Editing an antibody Fv against a NIPSNAP protein

The target is a NIPSNAP protein from Actinomycetes: MFYEIRRETAVPGRGRELARWMDEQVIPLHEASGMVVAGAFTDAGDEDAFVWIRRFSSDAEREEIVERVHRDPLFESAIRPRLGELMAGEAVTVRLAPTAHSRLA

The starting Fv, numbered sequentially along its heavy (H:) and light (L:) chains, is: VH: QVQLVQSGAEVKKPGASVKVSCKASGYTFTDYPMNWVRQATGQGLEWMGWMFPDTGYTGYAQKFQGRVTMTRNTSISTAYMELSSLRSEDTAVYYCARDPVPLSKSGTYDTGVWGQGTTVTVSS VL: QSVLTQPPSVSAAPGQKVTISCSGSSSLGDDNSVYWYQQLPGTAPKLLIYSNSNRPSGIPDRFSGSKSGTSATLGITGLQTGDEADYYCGTWDYGLNVRLVFGGGTKLTVL

Structure prediction before any mutation:
Amino acid sequence: MFYEIRRETAVPGRGRELARWMDEQVIPLHEASGMVVAGAFTDAGDEDAFVWIRRFSSDAEREEIVERVHRDPLFESAIRPRLGELMAGEAVTVRLAPTAHSRLA
Amino acid sequence: QVQLVQSGAEVKKPGASVKVSCKASGYTFTDYPMNWVRQATGQGLEWMGWMFPDTGYTGYAQKFQGRVTMTRNTSISTAYMELSSLRSEDTAVYYCARDPVPLSKSGTYDTGVWGQGTTVTVSS
Amino acid sequence: QSVLTQPPSVSAAPGQKVTISCSGSSSLGDDNSVYWYQQLPGTAPKLLIYSNSNRPSGIPDRFSGSKSGTSATLGITGLQTGDEADYYCGTWDYGLNVRLVFGGGTKLTVL
Repeated sequence: MFYEIRRETAVPGRGRELARWMDEQVIPLHEASGMVVAGAFTDAGDEDAFVWIRRFSSDAEREEIVERVHRDPLFESAIRPRLGELMAGEAVTVRLAPTAHSRLA
Repeated sequence: QVQLVQSGAEVKKPGASVKVSCKASGYTFTDYPMNWVRQATGQGLEWMGWMFPDTGYTGYAQKFQGRVTMTRNTSISTAYMELSSLRSEDTAVYYCARDPVPLSKSGTYDTGVWGQGTTVTVSS
Repeated sequence: QSVLTQPPSVSAAPGQKVTISCSGSSSLGDDNSVYWYQQLPGTAPKLLIYSNSNRPSGIPDRFSGSKSGTSATLGITGLQTGDEADYYCGTWDYGLNVRLVFGGGTKLTVL
């Protein structure tokens, strides 16, 4: 079991648009495909950043869910192309394990 | 059993088009993407694109954009790949291949199945 | 262009273990699952491994797959003469334009 923090960077000036798209379309589709999304945030110091936290029980589960998302017809035909227009490069991903004090476990 | 049966070998002249068929049986045709892959003699595998049989959505490799069309007829569980403006470099075996990953979350991951291949020879 | 690098050939004796590597720093990120295909002489490719480590029904457990960082490995134990084939890795690149990228292939010889 582990968490991933993903930091998405919008095209300059399109951060609010990216956040709305993530909240309304991208995240709900990932959840419908079986992903546990532990949180979603904007960055108070960077208007064009969006951060979301995903939880996986295993690497196998992570890969199954990610592959299923990319075979969802709505994702491939509409949601992913719109993401491509809004994003300025690849997401930054950090894999995390909870510590003994973590309330996320 | 899951099976993909392709149309027979084709001999074409440069500038012509070819349309290869791929008939699916043993599974629900609309549940999995269909990929098209080619292989020139003694060469590796080259992805041409994929088609989602439920919606007809297609994604093509950039190299083939503008020359390839992938379609299907769901009533007979058959996928098609048409390649136009043929050149000698298009001489290859063309495969259809079912993606192992289902289009819906209720589907099961299953064996990736390949058709037997269709040899297309482009010669003057 | 995306590149998946495989050794051009590997060999081992019957009963031994062999591994086949697949590396691609630009093509194997966190979201890029690795597939492995076997192509016996004169036949269509056959899927051996999907989603890095999963075996389709009918593939014996002596075939195994793993991925770490930007590198993946196909493992074959208990080698048999019938395992002589070309082996390809492949991955989905989910960039602006989705594509399936194949490695150049590895010829396995069983001596």

All structures and changes in binding described here are computational predictions, and none has been confirmed by measurement.

The first mutant combines H:Y57Q, H:G107D and L:V98Y. Under these edits, predicted affinity for the target holds steady. In CDR-H2, H:Y57 lies against target residues E76 and S77 (target residues carry no prefix) and hydrogen-bonds to the E76 backbone, whereas glutamine only grazes this patch. Neither H:D107 nor L:Y98 makes a lasting contact. Elsewhere, hydrogen bonds appear from L:S33 to E67 and from L:Y35 to R71, perhaps offsetting the loss. The starting design remains the incumbent, the best so far.

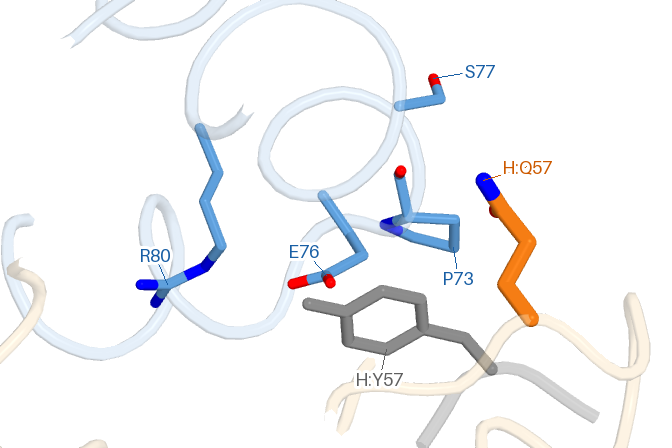
H:Y57Q near P73, E76, S77 and R80, with the old side chain in gray, the new one in orange and target residues in blue. Dashes in these pictures mark polar contacts in a single prediction; the description keeps to bonds found in a majority of the models.

The L:W92L variant is predicted to keep its affinity. This CDR-L3 tryptophan rests on R71, which the smaller leucine scarcely reaches. The neighbours adjust: L:Y35 gains a hydrogen bond to R71, and L:Y94 moves its own from R71 to H70. The large ring appears dispensable in this setting, but with nothing gained the edit is dropped.

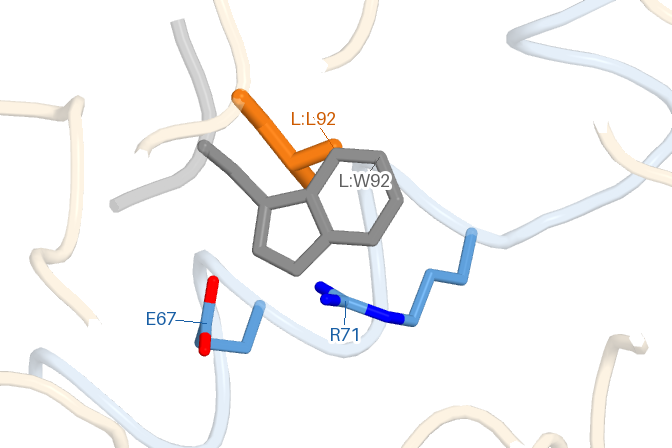
L:W92L beside target residues E67 and R71.

For this binder, H:D99E is predicted to hinder binding severely. H:D99 in CDR-H3 forms a salt bridge with R71. Glutamate keeps the charge but adds a methylene group, and the mutant cannot be placed reliably on the target. There are no new contacts to inspect, but a reasonable inference is that the bridge depends on the shorter reach of aspartate. H:D99 stays.

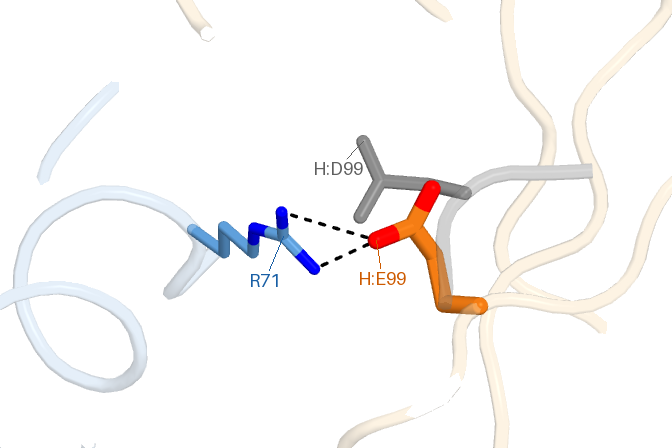
H:D99E with target residue R71.

The L:S33K mutant seems, in the model, to bind far less strongly than the incumbent. The small CDR-L1 serine sits against E67, and with lysine no dependable binding arrangement emerges. Although lysine could in principle pair with a glutamate, it may be too long for this space or be repelled by nearby R62. The serine is retained.

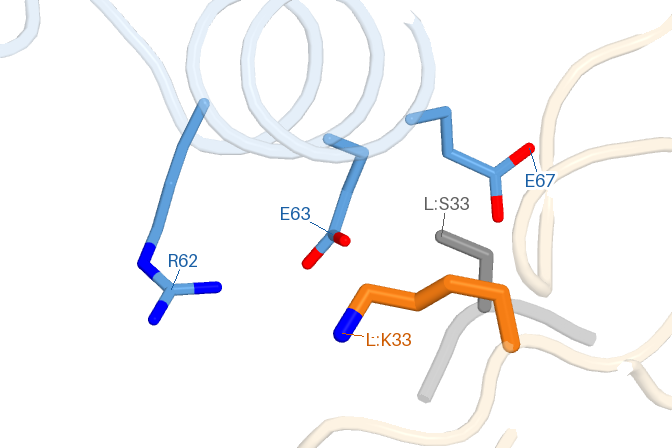
L:S33K among target residues R62, E63 and E67.

Under L:G95P, computed affinity is essentially unchanged. The CDR-L3 glycine hydrogen-bonds to R80 through its backbone. Proline gives up that bond and instead sets its nonpolar ring against L83, an exchange that may be roughly even. Nearby, L:Y35 gains a hydrogen bond to R71 as L:Y94 loses one. The incumbent keeps its glycine.

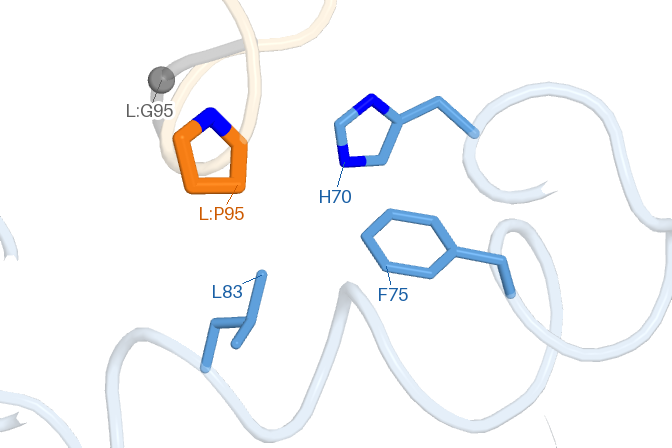
L:G95P near target residues H70, F75 and L83.

The mutant combining H:L103D, L:D31Q and L:V98S loses much of its predicted affinity. In the incumbent, H:L103 leans on R71, L:D31 touches V66 and forms salt bridges with R6 and R62, and L:V98 brushes E76 and R80. The mutant's position on the target is uncertain. Removing the CDR-L1 charge that faces the arginines is a plausible cause, but its effect cannot be separated from those of the other edits. All three are discarded.

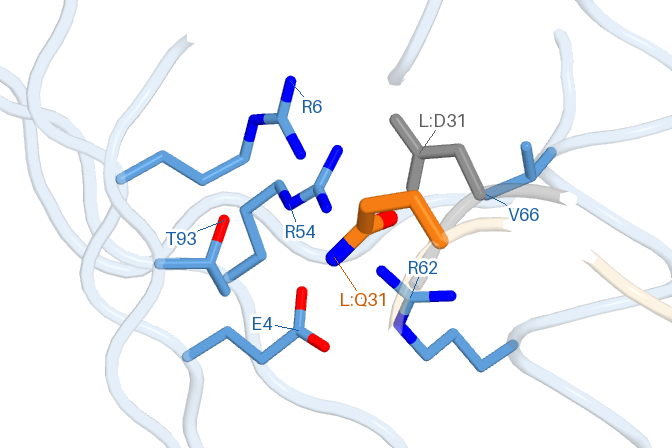
L:D31Q overlaid on the earlier design's pose, near target residues E4, R6, R54, R62, V66 and T93.

For this binder, H:K105E is expected to help binding. The CDR-H3 lysine lies against A32 and R68 and hydrogen-bonds to the A32 backbone. Glutamate gives up A32 but stays beside R68, where a negative charge is presumably more welcome than a positive one. In the light chain, L:D30 now meets T93 and L:S33 hydrogen-bonds to E67, while L:G95 loses its backbone bond to R80. This mutant becomes the incumbent.

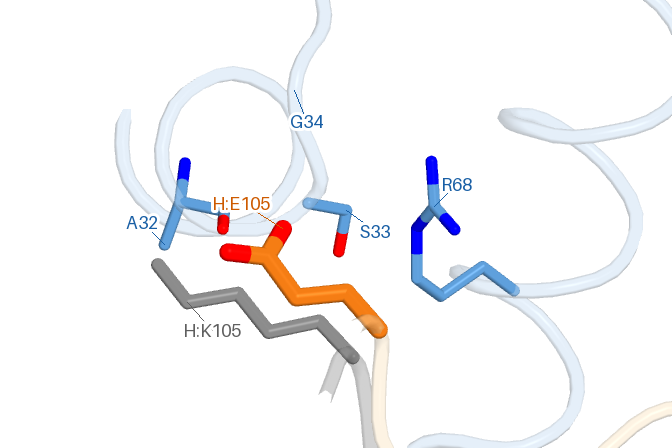
H:K105E near target residues A32, S33, G34 and R68.

The next mutant carries H:V101L, L:L96N and the reversal H:E105K. In the model, it seems to bind more strongly than the incumbent. H:V101 in CDR-H3 contacts E67 and R71, and the longer leucine reaches R68 as well. The restored lysine settles against target S33, while L:N96 loses the backbone hydrogen bond that L:L96 makes to R80. The whole Fv shifts, so that L:D30 forms salt bridges with R6 and R62, and H:Y57 trades its bond to the E76 backbone for contact with P73. Fuller packing by leucine could drive this shift, but this mutant alone cannot assign the credit. It becomes the incumbent, with all three edits carried forward.

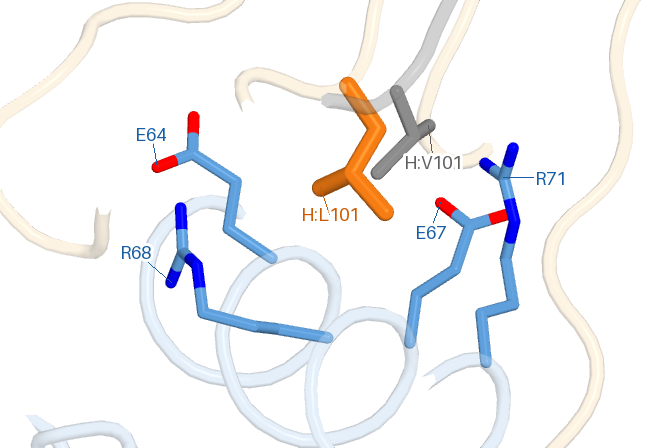
H:V101L facing target residues E64, E67, R68 and R71.

Under L:W92Q, predicted affinity goes down sharply. The tryptophan's contact with R71 disappears, and glutamine finds no stable partner. L:V98 lets go of E76 and L:D31 loses a hydrogen bond to H70, losses that new CDR-H3 backbone bonds to R68 and R71 evidently do not repay. Since leucine is tolerated here, the position may need hydrophobic character more than a ring, although the two edits are tested in different backgrounds. L:W92 stays.

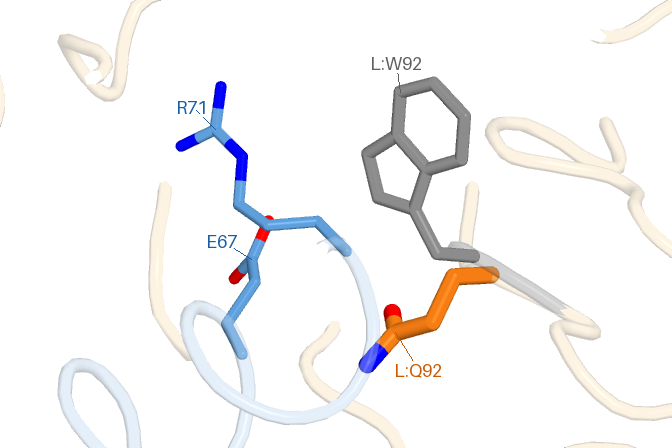
L:W92Q beside target residues E67 and R71.

The H:F52P variant keeps its modelled affinity. The CDR-H2 phenylalanine rests on P73, while proline makes no persistent contact. Elsewhere, H:S104 gains a backbone hydrogen bond to R68 and L:W92 meets E67, but H:D99 draws close to the like-charged E67 and L:Y94 leaves R71. These changes may cancel, or the contact with P73 may simply be worth little. The incumbent is unchanged.

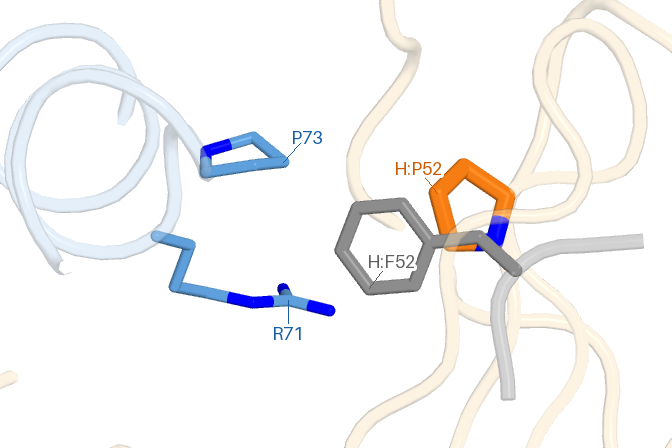
H:F52P near target residues R71 and P73.

For this binder, L:N54Q is predicted to help binding a great deal. In CDR-L2, asparagine only just reaches A60, on a target helix. Glutamine carries the same amide one methylene farther out and packs against that alanine, while L:W92 adds a contact with E67. The extra length probably closes a gap, though such modest contact changes do not fully explain so large a gain. This mutant is the new incumbent.

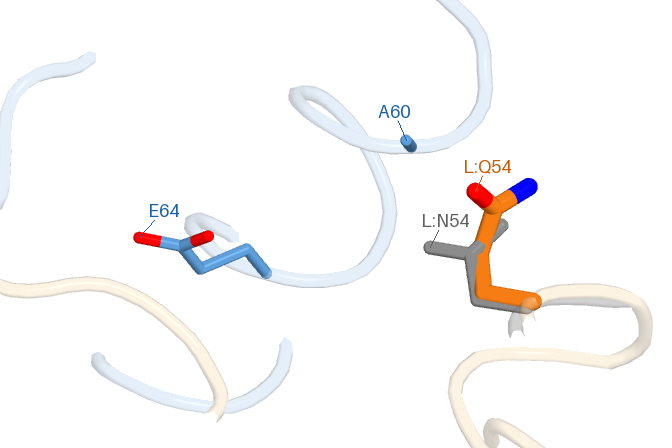
L:N54Q with target residues A60 and E64.

The mutant with the reversal H:L101V is computed to bind far less strongly than the incumbent. Leucine now spans E64, R68 and R71, whereas valine contacts E67 and R71. L:D30 loses its salt bridges with R6 and R62, and H:Y57 its hydrogen bond to E76, while contacts from the starting design return between E67 and both L:S33 and L:S51. This single edit isolates position H:101. It suggests that leucine, lying along the aliphatic stems of charged side chains, also holds the Fv where L:D30 can reach its partners. Leucine is kept.

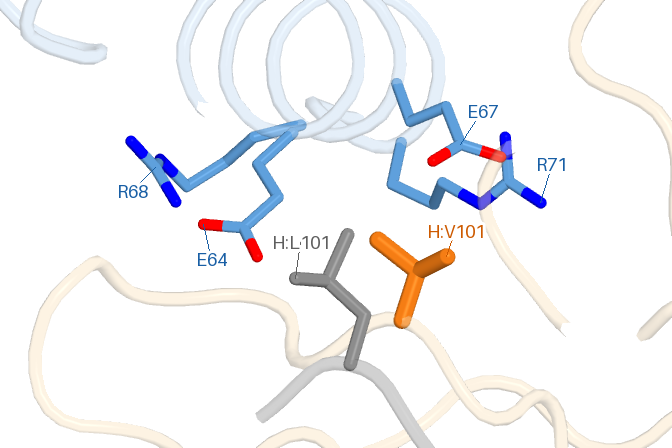
H:L101V facing target residues E64, E67, R68 and R71.

Under H:F52W, predicted affinity stays about level. Tryptophan sits on P73 as phenylalanine does, finding no further partner, and H:K105 slips away from R68. With both proline and tryptophan making little difference, H:52 looks like a permissive position. Phenylalanine remains.

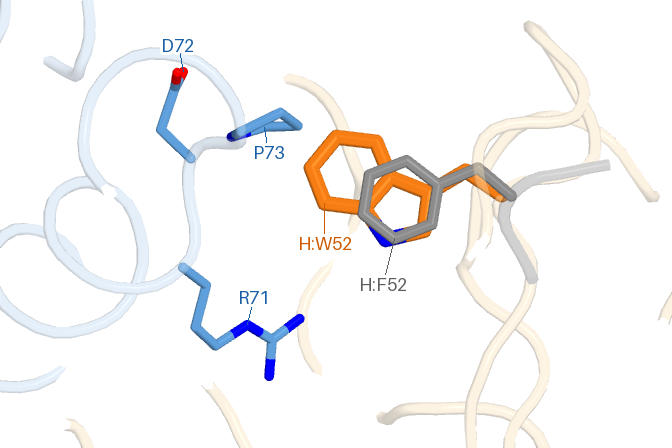
H:F52W near target residues R71, D72 and P73.

The H:S104N variant is expected to keep its affinity. Serine and asparagine alike only skim R68 from this CDR-H3 position, and the other contacts are undisturbed. Exchanging small polar residues at so loose a contact probably changes little, and the edit is not adopted.

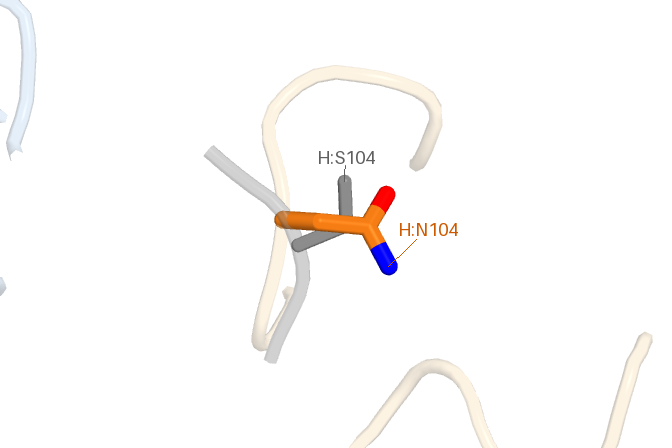
H:S104N, with no target residue close enough to be drawn.

For this binder, L:Y94L is predicted to hinder binding greatly. The CDR-L3 tyrosine lies across H70, R71 and R80. Leucine packs only against H70, although its backbone hydrogen-bonds to R80. Farther away, H:L101 loses E64, H:K105 loses R68, and the salt bridge from L:D30 to R6 breaks. A flat aromatic ring suits histidine and arginine side chains, and here it seems to steady the wider interface in a way leucine cannot. Tyrosine stays.

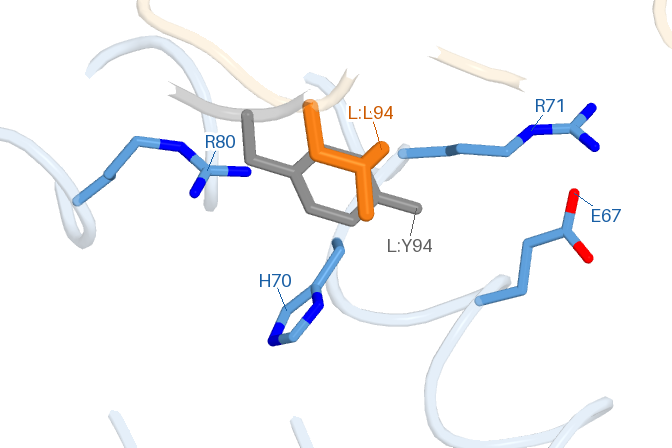
L:Y94L among target residues E67, H70, R71 and R80.

The best design overall carries H:V101L, L:N54Q and L:L96N, with H:K105 back as it began. Its interface is modelled with confidence, and it is predicted to bind far better than the starting Fv. Its sequence is: VH: QVQLVQSGAEVKKPGASVKVSCKASGYTFTDYPMNWVRQATGQGLEWMGWMFPDTGYTGYAQKFQGRVTMTRNTSISTAYMELSSLRSEDTAVYYCARDPLPLSKSGTYDTGVWGQGTTVTVSS VL: QSVLTQPPSVSAAPGQKVTISCSGSSSLGDDNSVYWYQQLPGTAPKLLIYSNSQRPSGIPDRFSGSKSGTSATLGITGLQTGDEADYYCGTWDYGNNVRLVFGGGTKLTVL

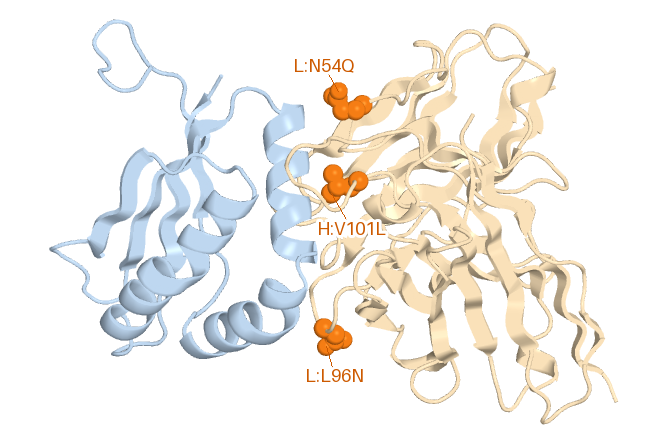
The final complex, with the target in pale blue, the binder in pale orange and the side chains that differ from the start as orange spheres.

Against this target, the predictions favor a binder that covers the helical stretch from A60 to R71 and surrounds R71 in particular. They favor a short acid at H:99 for the salt bridge, leucine at H:101 along E64, R68 and R71, an aromatic ring at L:94, and a hydrophobic side chain at L:92. Around this core, they favor glutamine at L:54 to reach A60, a small residue at L:33, and aspartates at L:30 and L:31 facing R6 and R62, although neither aspartate is tested alone. Glutamate at H:105 improves predicted binding in an earlier background but is untested in the final one. H:52, H:104 and L:95 tolerate the replacements tried.

The edits to avoid, on these predictions, are lengthening H:D99, shortening H:L101, placing lysine at L:33, making L:92 polar and removing the ring at L:94. Matching charge or polarity is not enough on this surface, where a single methylene group can greatly raise or lower predicted affinity.